The starting design was a nanobody modelled against a DUF2564 family protein from Bacillaceae. All structures and binding effects described here were computed, and none is an experimental finding.

Target sequence: MYVLTNEENEVYTGYNDIQDLNMSIQSAQKIVGRATMSMDEEQLEGATQAVSEARSKLVDANANSTGFDNEFLQQSEKLLSQCEEQLNEAKQ

Starting nanobody: QVQLVESGGGLVQPGRSLRLSCAASGYISSLNLMAWYRQAPGKQRELVASITAYGYILYADSVKGRFTISRDNGKNTVYLQMNSLKPEDTAVYYCNVIGTNYWGQGTQVTVSS

The two are predicted to dock like this:
């Protein structure tokens, strides 16, 4: 459905925001995974920041949603909630 | 179908406080991210605050330290306590559940001397 574009061609508005959110979630999941394996305080704080940044992108994407991407937004929220839950358990 | 009802808006002087409430009905089982957004005339809708069922909270920088979001999971209700209100806070405030395309009528907050 979506077509990737070079940064100079504006073929599909909104695609870069959705892709950026997806990339941020994947990055947050990886960082959370490493931090919860190591239990290092600095890595846990870095993971917390990565999840917070991804969540900020999620809420911004939701503000401009057309409804077409509702399923993607709901799945994104679920994945971030899982990351937050994992971090909360690790920090106990 | 989700229905969201915002309340608590009004006209107040700078420095005063308001408390907004949002009651969700029709879609209760999802304890997903709930959020307050606002939209001033001629501007894009922007996040004010969000809160997850786990109590994870995010604030916009412009309201941090002045606004407090909270939720009552037993009532599917989210609140926004707005202290030290400024004219820049003037907007229609909307409650929303992330990933739903329902944006109710909102509640008007006007801060004017």

Numbering runs sequentially along each chain, without an antibody scheme. The nanobody lay against the target's helices, using its three CDR loops and part of its framework. Binder Y37, N96 and the backbone of G99 hydrogen-bonded to target N62, with I98 packed alongside. CDR1 rested on target E77, CDR2 reached target S52, R55, S56, E84 and E85, and framework L47 met target V59. Each round made replacements in the parent, the best nanobody up to that point.

## Round 1: I98E/N101S

Here is what I98E/N101S did: it sharply lowered predicted affinity. In CDR3, I98 had rested against target L58 and N62, and N101 against target G67. The variant could not be placed reliably. Burying a charge beside a leucine is probably costly, though either replacement could have contributed.

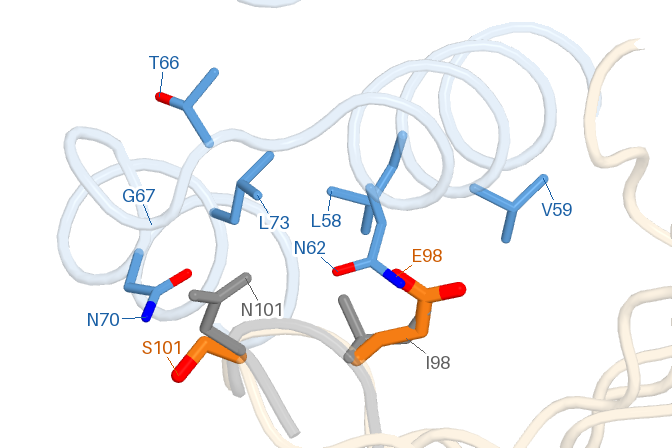
I98E/N101S overlaid on the parent's pose near target L58, N62 and G67, with old side chains gray, new ones orange and target residues blue. Throughout, dashed lines are the polar contacts of just the one model drawn; the text follows the consensus of the predictions, so the two can differ.

## Round 2: L58V

Next came L58V, which hurt predicted binding. The CDR2 leucine had lain against target R55 and S56, and with valine the pose became uncertain. Valine is shorter and branches nearer the backbone, so it may have fitted that surface less well.

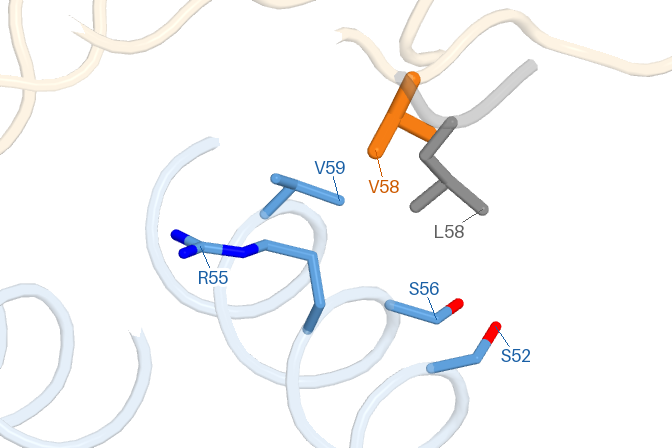
L58V beside target R55 and S56.

## Round 3: T52P/N96H

With T52P/N96H, the modelled complex seemed more loosely bound. T52 in CDR2 had only grazed target R55 and E84, while N96 in CDR3 had hydrogen-bonded to target N62. No dependable pose emerged. Proline could have strained the loop, or histidine could have disturbed the bond.

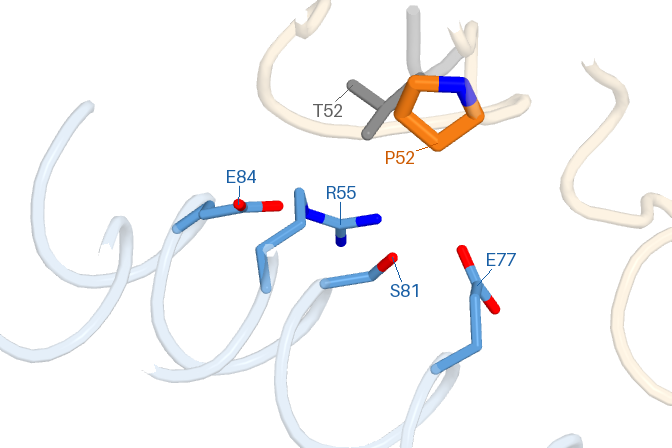
T52P near target R55 and E84.

## Round 4: L33V/S50R

Under L33V/S50R, predicted binding was much worse. L33 in CDR1 had leaned on target E77, and S50 in CDR2 had just brushed target V59. The variant's position was unresolved, perhaps because valine lost reach or arginine needed more room than serine had occupied.

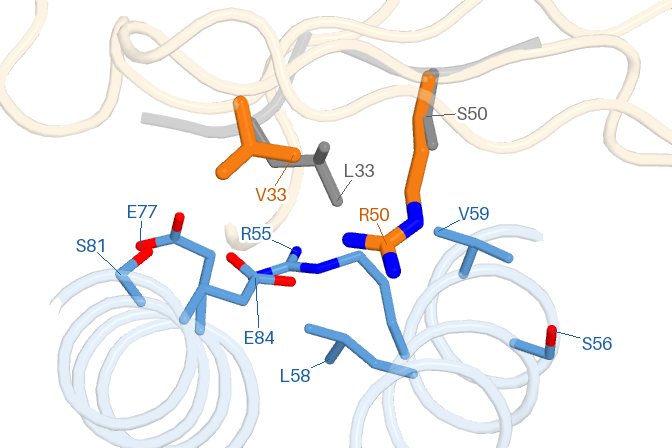
L33V/S50R overlaid on the parent's pose near target V59 and E77.

## Round 5: N32S

With N32S in place, the nanobody was expected to bind about as well as the parent. The CDR1 asparagine had touched target E77, whereas the shorter serine made no lasting contact. That contact apparently mattered little, but with no gain the parent was kept.

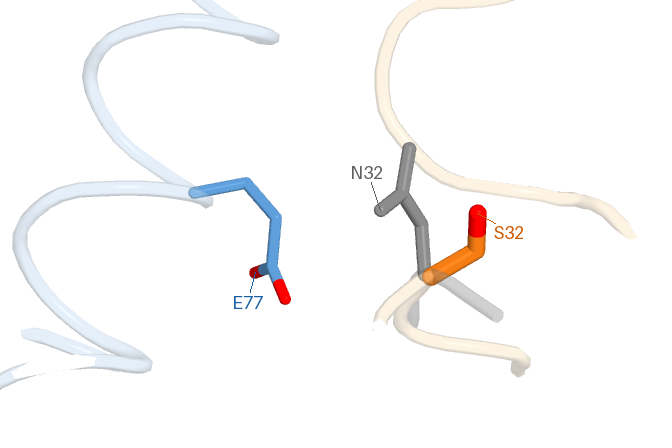
N32S beside target E77.

## Round 6: L58E/I98N

L58E/I98N greatly reduced predicted affinity. Binder L58 had covered target R55 and S56, and I98 had met target L58 and N62. Both hydrophobic side chains became polar, and no trustworthy pose remained. Glutamate might in principle pair with R55, but nothing here showed that it did.

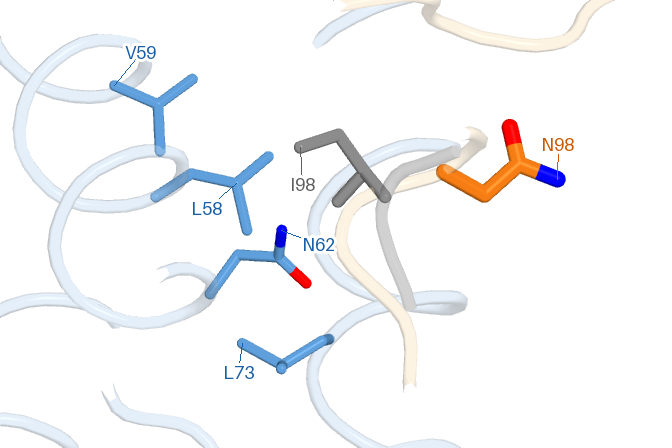
I98N overlaid on the parent's pose near target L58 and N62.

## Round 7: L33K/I98A

Then came L33K/I98A, which badly hurt predicted binding. Lysine offered a charge complementary to target E77, where L33 had rested, while alanine removed most of the side chain facing target L58 and N62. The complex could not be modelled with confidence. Lost hydrophobic packing at either position could explain the result.

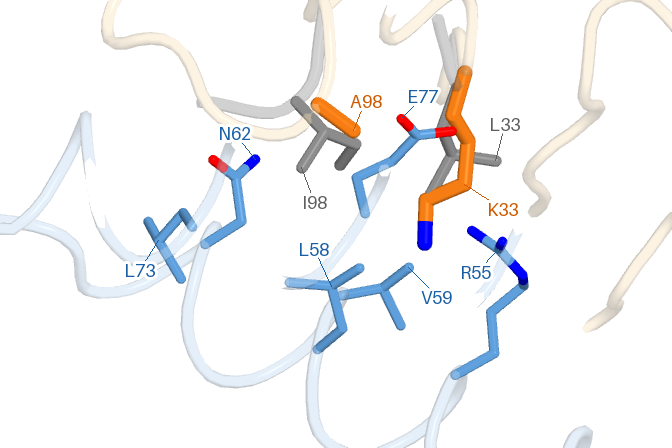
L33K/I98A overlaid on the parent's pose near target L58, N62 and E77.

## Round 8: N96T/G99N

With N96T/G99N, the modelled complex seemed far more loosely bound. N96 had hydrogen-bonded to target N62, and the G99 backbone to target N62 and Q74. The variant had no clear pose. Threonine may have been too short to keep the first bond, or asparagine may have crowded the others.

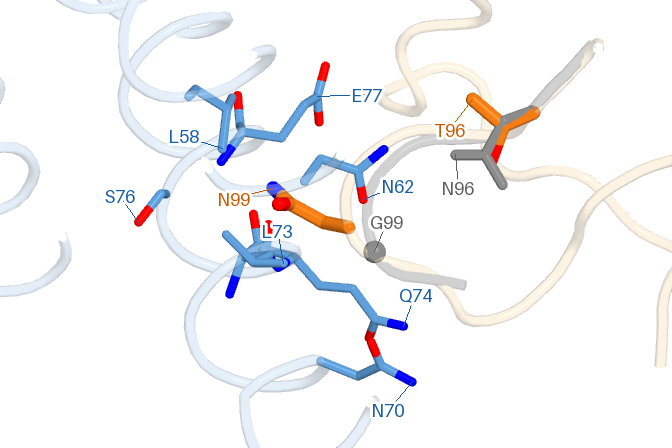
N96T/G99N overlaid on the parent's pose near target N62 and Q74.

## Round 9: L33I/L58F

Under L33I/L58F, predicted binding was far worse. The leucines had fitted against target E77 and against target R55 and S56, respectively. Both positions stayed hydrophobic, yet the pose became unreliable, suggesting that shape mattered at one or both.

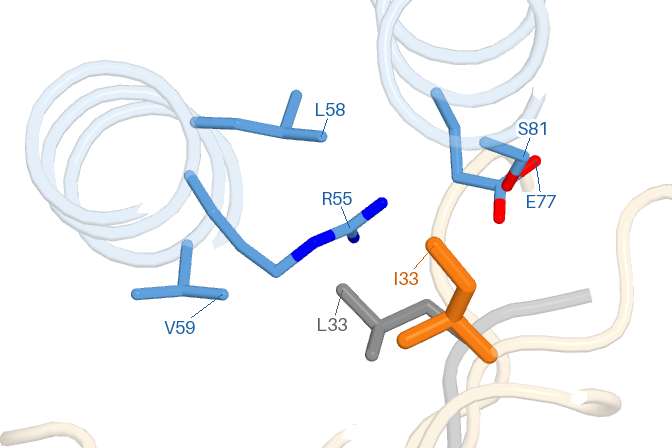
L33I overlaid on the parent's pose near target R55 and E77.

## Round 10: Y54F

With Y54F in place, predicted binding stayed about the same. The CDR2 phenylalanine still lay on target E85 but lacked the hydroxyl that had hydrogen-bonded to it. Binder Y56 also lost its bond to target S52 and its packing on target S52 and R55. These contacts seemed dispensable, and the parent was retained.

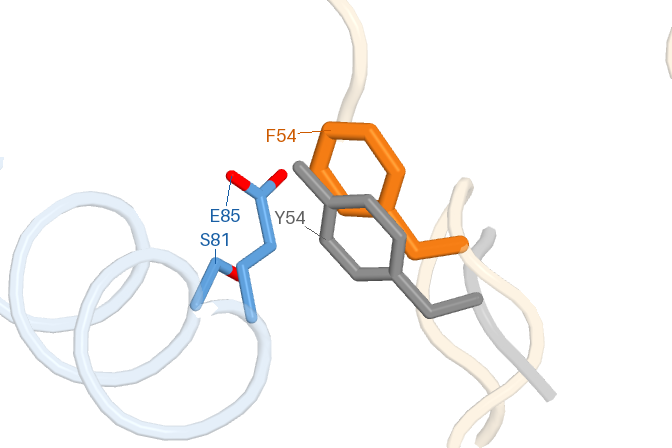
Y54F beside target S81 and E85.

## Round 11: S50P

Here is what S50P did: it steeply lowered predicted affinity. Serine had made only glancing contact with target V59, which hardly explains the loss, and the variant could not be positioned with certainty. Proline lacks a backbone hydrogen-bond donor and may have distorted the strand leading into CDR2.

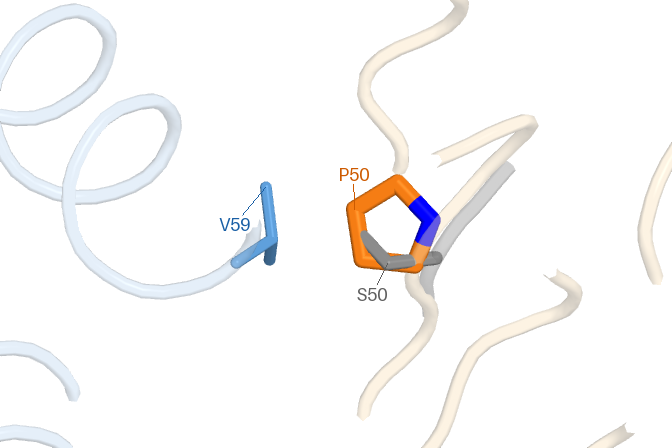
S50P overlaid on the parent's pose near target V59.

## Round 12: Y54N/L58E

Next was Y54N/L58E, which hurt predicted binding. It removed the ring lying on target E85 and the leucine covering target R55 and S56, leaving the pose in doubt. Both losses of nonpolar surface could have contributed.

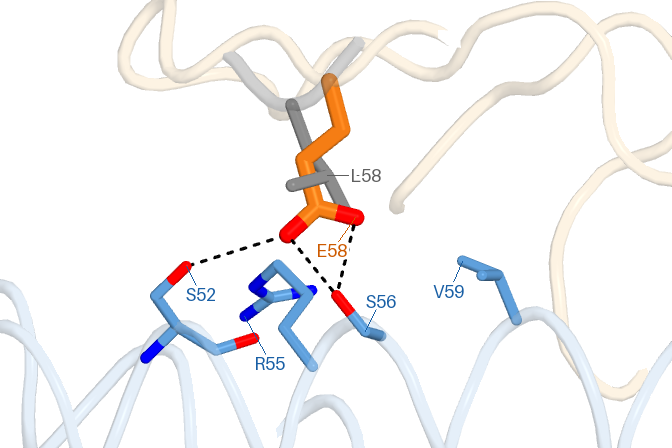
L58E beside target R55 and S56.

## Round 13: G99A

With G99A, the modelled complex seemed more tightly bound. Alanine kept the backbone hydrogen bonds to target N62 and Q74 and added packing against target L73 and Q74. Its methyl group probably filled a small space, where the larger asparagine of round 8 may not have fitted.

Elsewhere, binder L33 gained contact with target R55, and Y54 with target N88. Binder Y37 stopped packing on target V59, while Y54 and Y56 lost their bonds to target E85 and S52, respectively. This variant became the parent.

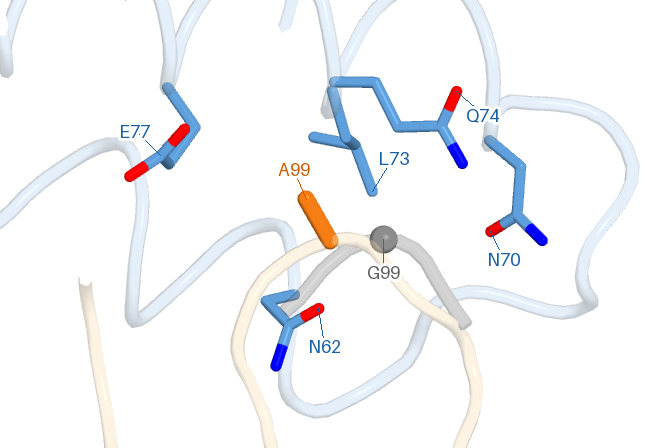
G99A among target N62, L73 and Q74.

## Round 14: L58I/N96I

Under L58I/N96I, predicted binding was much worse, with no convincing pose. Isoleucine at 96 could not make asparagine's side-chain bond to target N62. At 58 it kept leucine's size but changed the branching presented to target R55 and S56. Either could have been responsible.

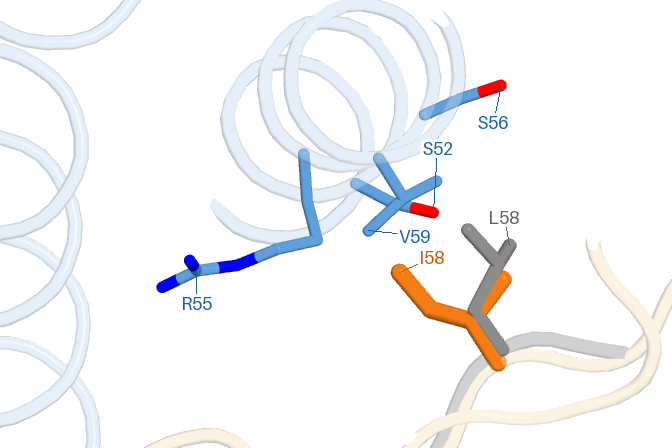
L58I overlaid on the parent's pose near target R55 and S56.

## Round 15: A53G/I98V

With A53G/I98V in place, the nanobody was expected to bind better. Neither alanine nor glycine at CDR2 position 53 held a steady target contact. Valine at 98 stayed against target N62 but no longer packed on target L58, and binder R45 gained a backbone hydrogen bond with target N64. These contacts do not clearly explain the gain or assign it to one replacement. Both were carried forward.

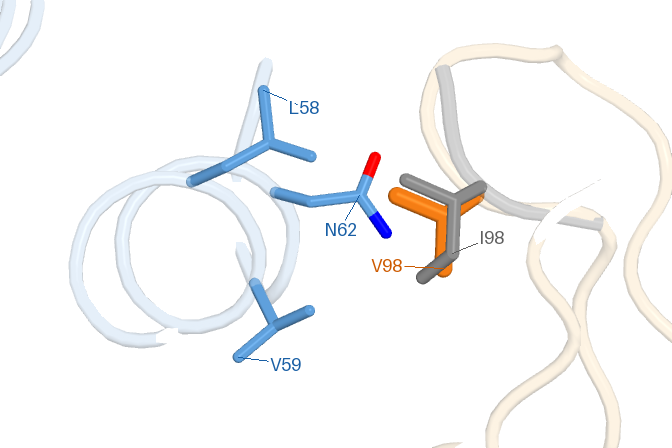
I98V beside target L58, V59 and N62.

## Round 16: V98Q

V98Q drastically lowered predicted affinity. Valine had sat against target N62, and the longer, polar glutamine left no reliable pose. Consistent with the earlier glutamate, asparagine and alanine variants, this single replacement suggested that position 98 needed a branched hydrophobic side chain.

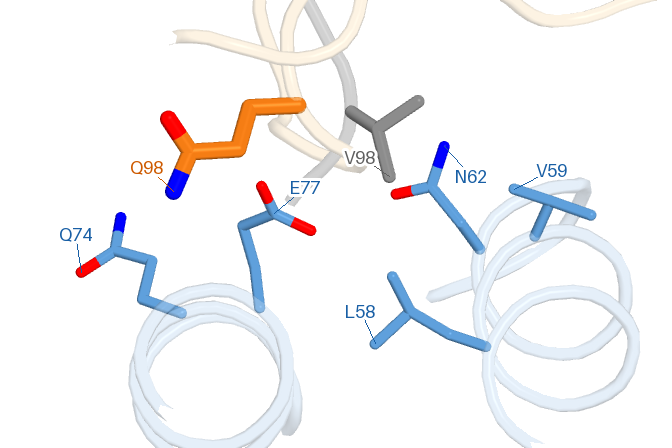
V98Q overlaid on the parent's pose near target L58 and N62.

## Round 17: Y56F

Then came Y56F, which hurt predicted binding. Both rings lay against target E84 from CDR2, although binder T52 lost its packing on that residue. The parent's Y56 had no steady hydrogen bond to the target, so the contacts only partly explain why removing its hydroxyl mattered.

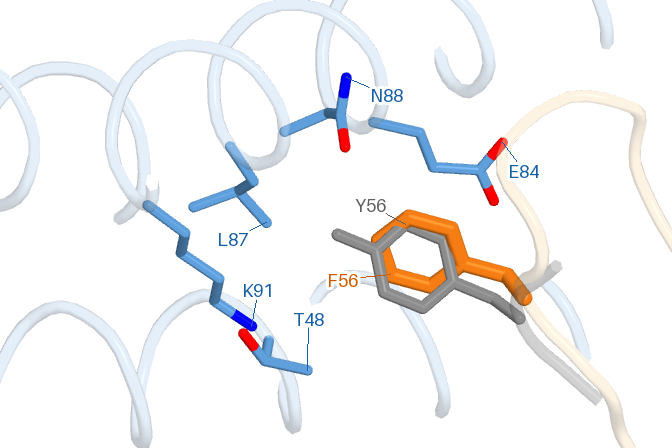
Y56F near target T48, E84 and N88.

## Round 18: T52S/T100Y

With T52S/T100Y, the modelled complex seemed more tightly bound. T52 had packed against target R55 and E84, whereas the smaller serine hydrogen-bonded to E84. In CDR3, T100 had only skimmed target N62 and N70, whereas tyrosine's broad ring rested on target Q74.

Binder Y54 gained a backbone hydrogen bond with target N88, and Y56 both bonded to and packed on N88. The bond between binder R45 and target N64 disappeared. Either replacement could have helped, and both were kept.

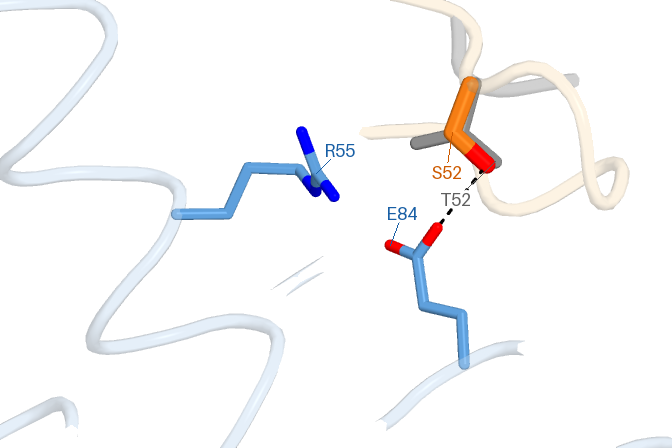
T52S beside target R55 and E84.

## The design and its target

The best design overall came from round 18 and carried T52S/A53G/I98V/G99A/T100Y. It had a confidently modelled interface and was predicted to bind far better than the starting nanobody.

Final nanobody: QVQLVESGGGLVQPGRSLRLSCAASGYISSLNLMAWYRQAPGKQRELVASISGYGYILYADSVKGRFTISRDNGKNTVYLQMNSLKPEDTAVYYCNVVAYNYWGQGTQVTVSS

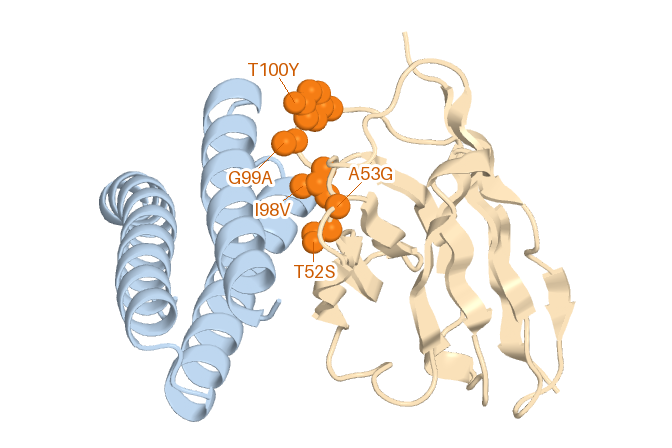
The whole final complex, with the target pale blue, the binder pale orange and side chains that differ from the start shown as orange spheres.

The predictions favored a binder anchored around target N62 and Q74. That meant hydrogen bonds from binder Y37, N96 and the backbone at 99, a branched hydrophobic residue at 98, and alanine at 99 against target L73. Tyrosine at 100, over target Q74, was favored together with serine at 52, bonded to target E84.

Along the rest of the site, they favored leucine at binder 58 against target R55 and S56, a ring at 54 beside target E85, and tyrosine at 56 beside target E84 and N88. Binder L33, on target R55 and E77, also looked worth keeping, although it and N96 were only ever replaced in pairs with other positions. Binder N32 and the Y54 hydroxyl appeared to matter little.

The predictions argued against polar side chains at binder 98, proline at 50, valine at 58 and phenylalanine at 56. Charges introduced opposite target R55 or E77 showed no benefit in the combinations tried.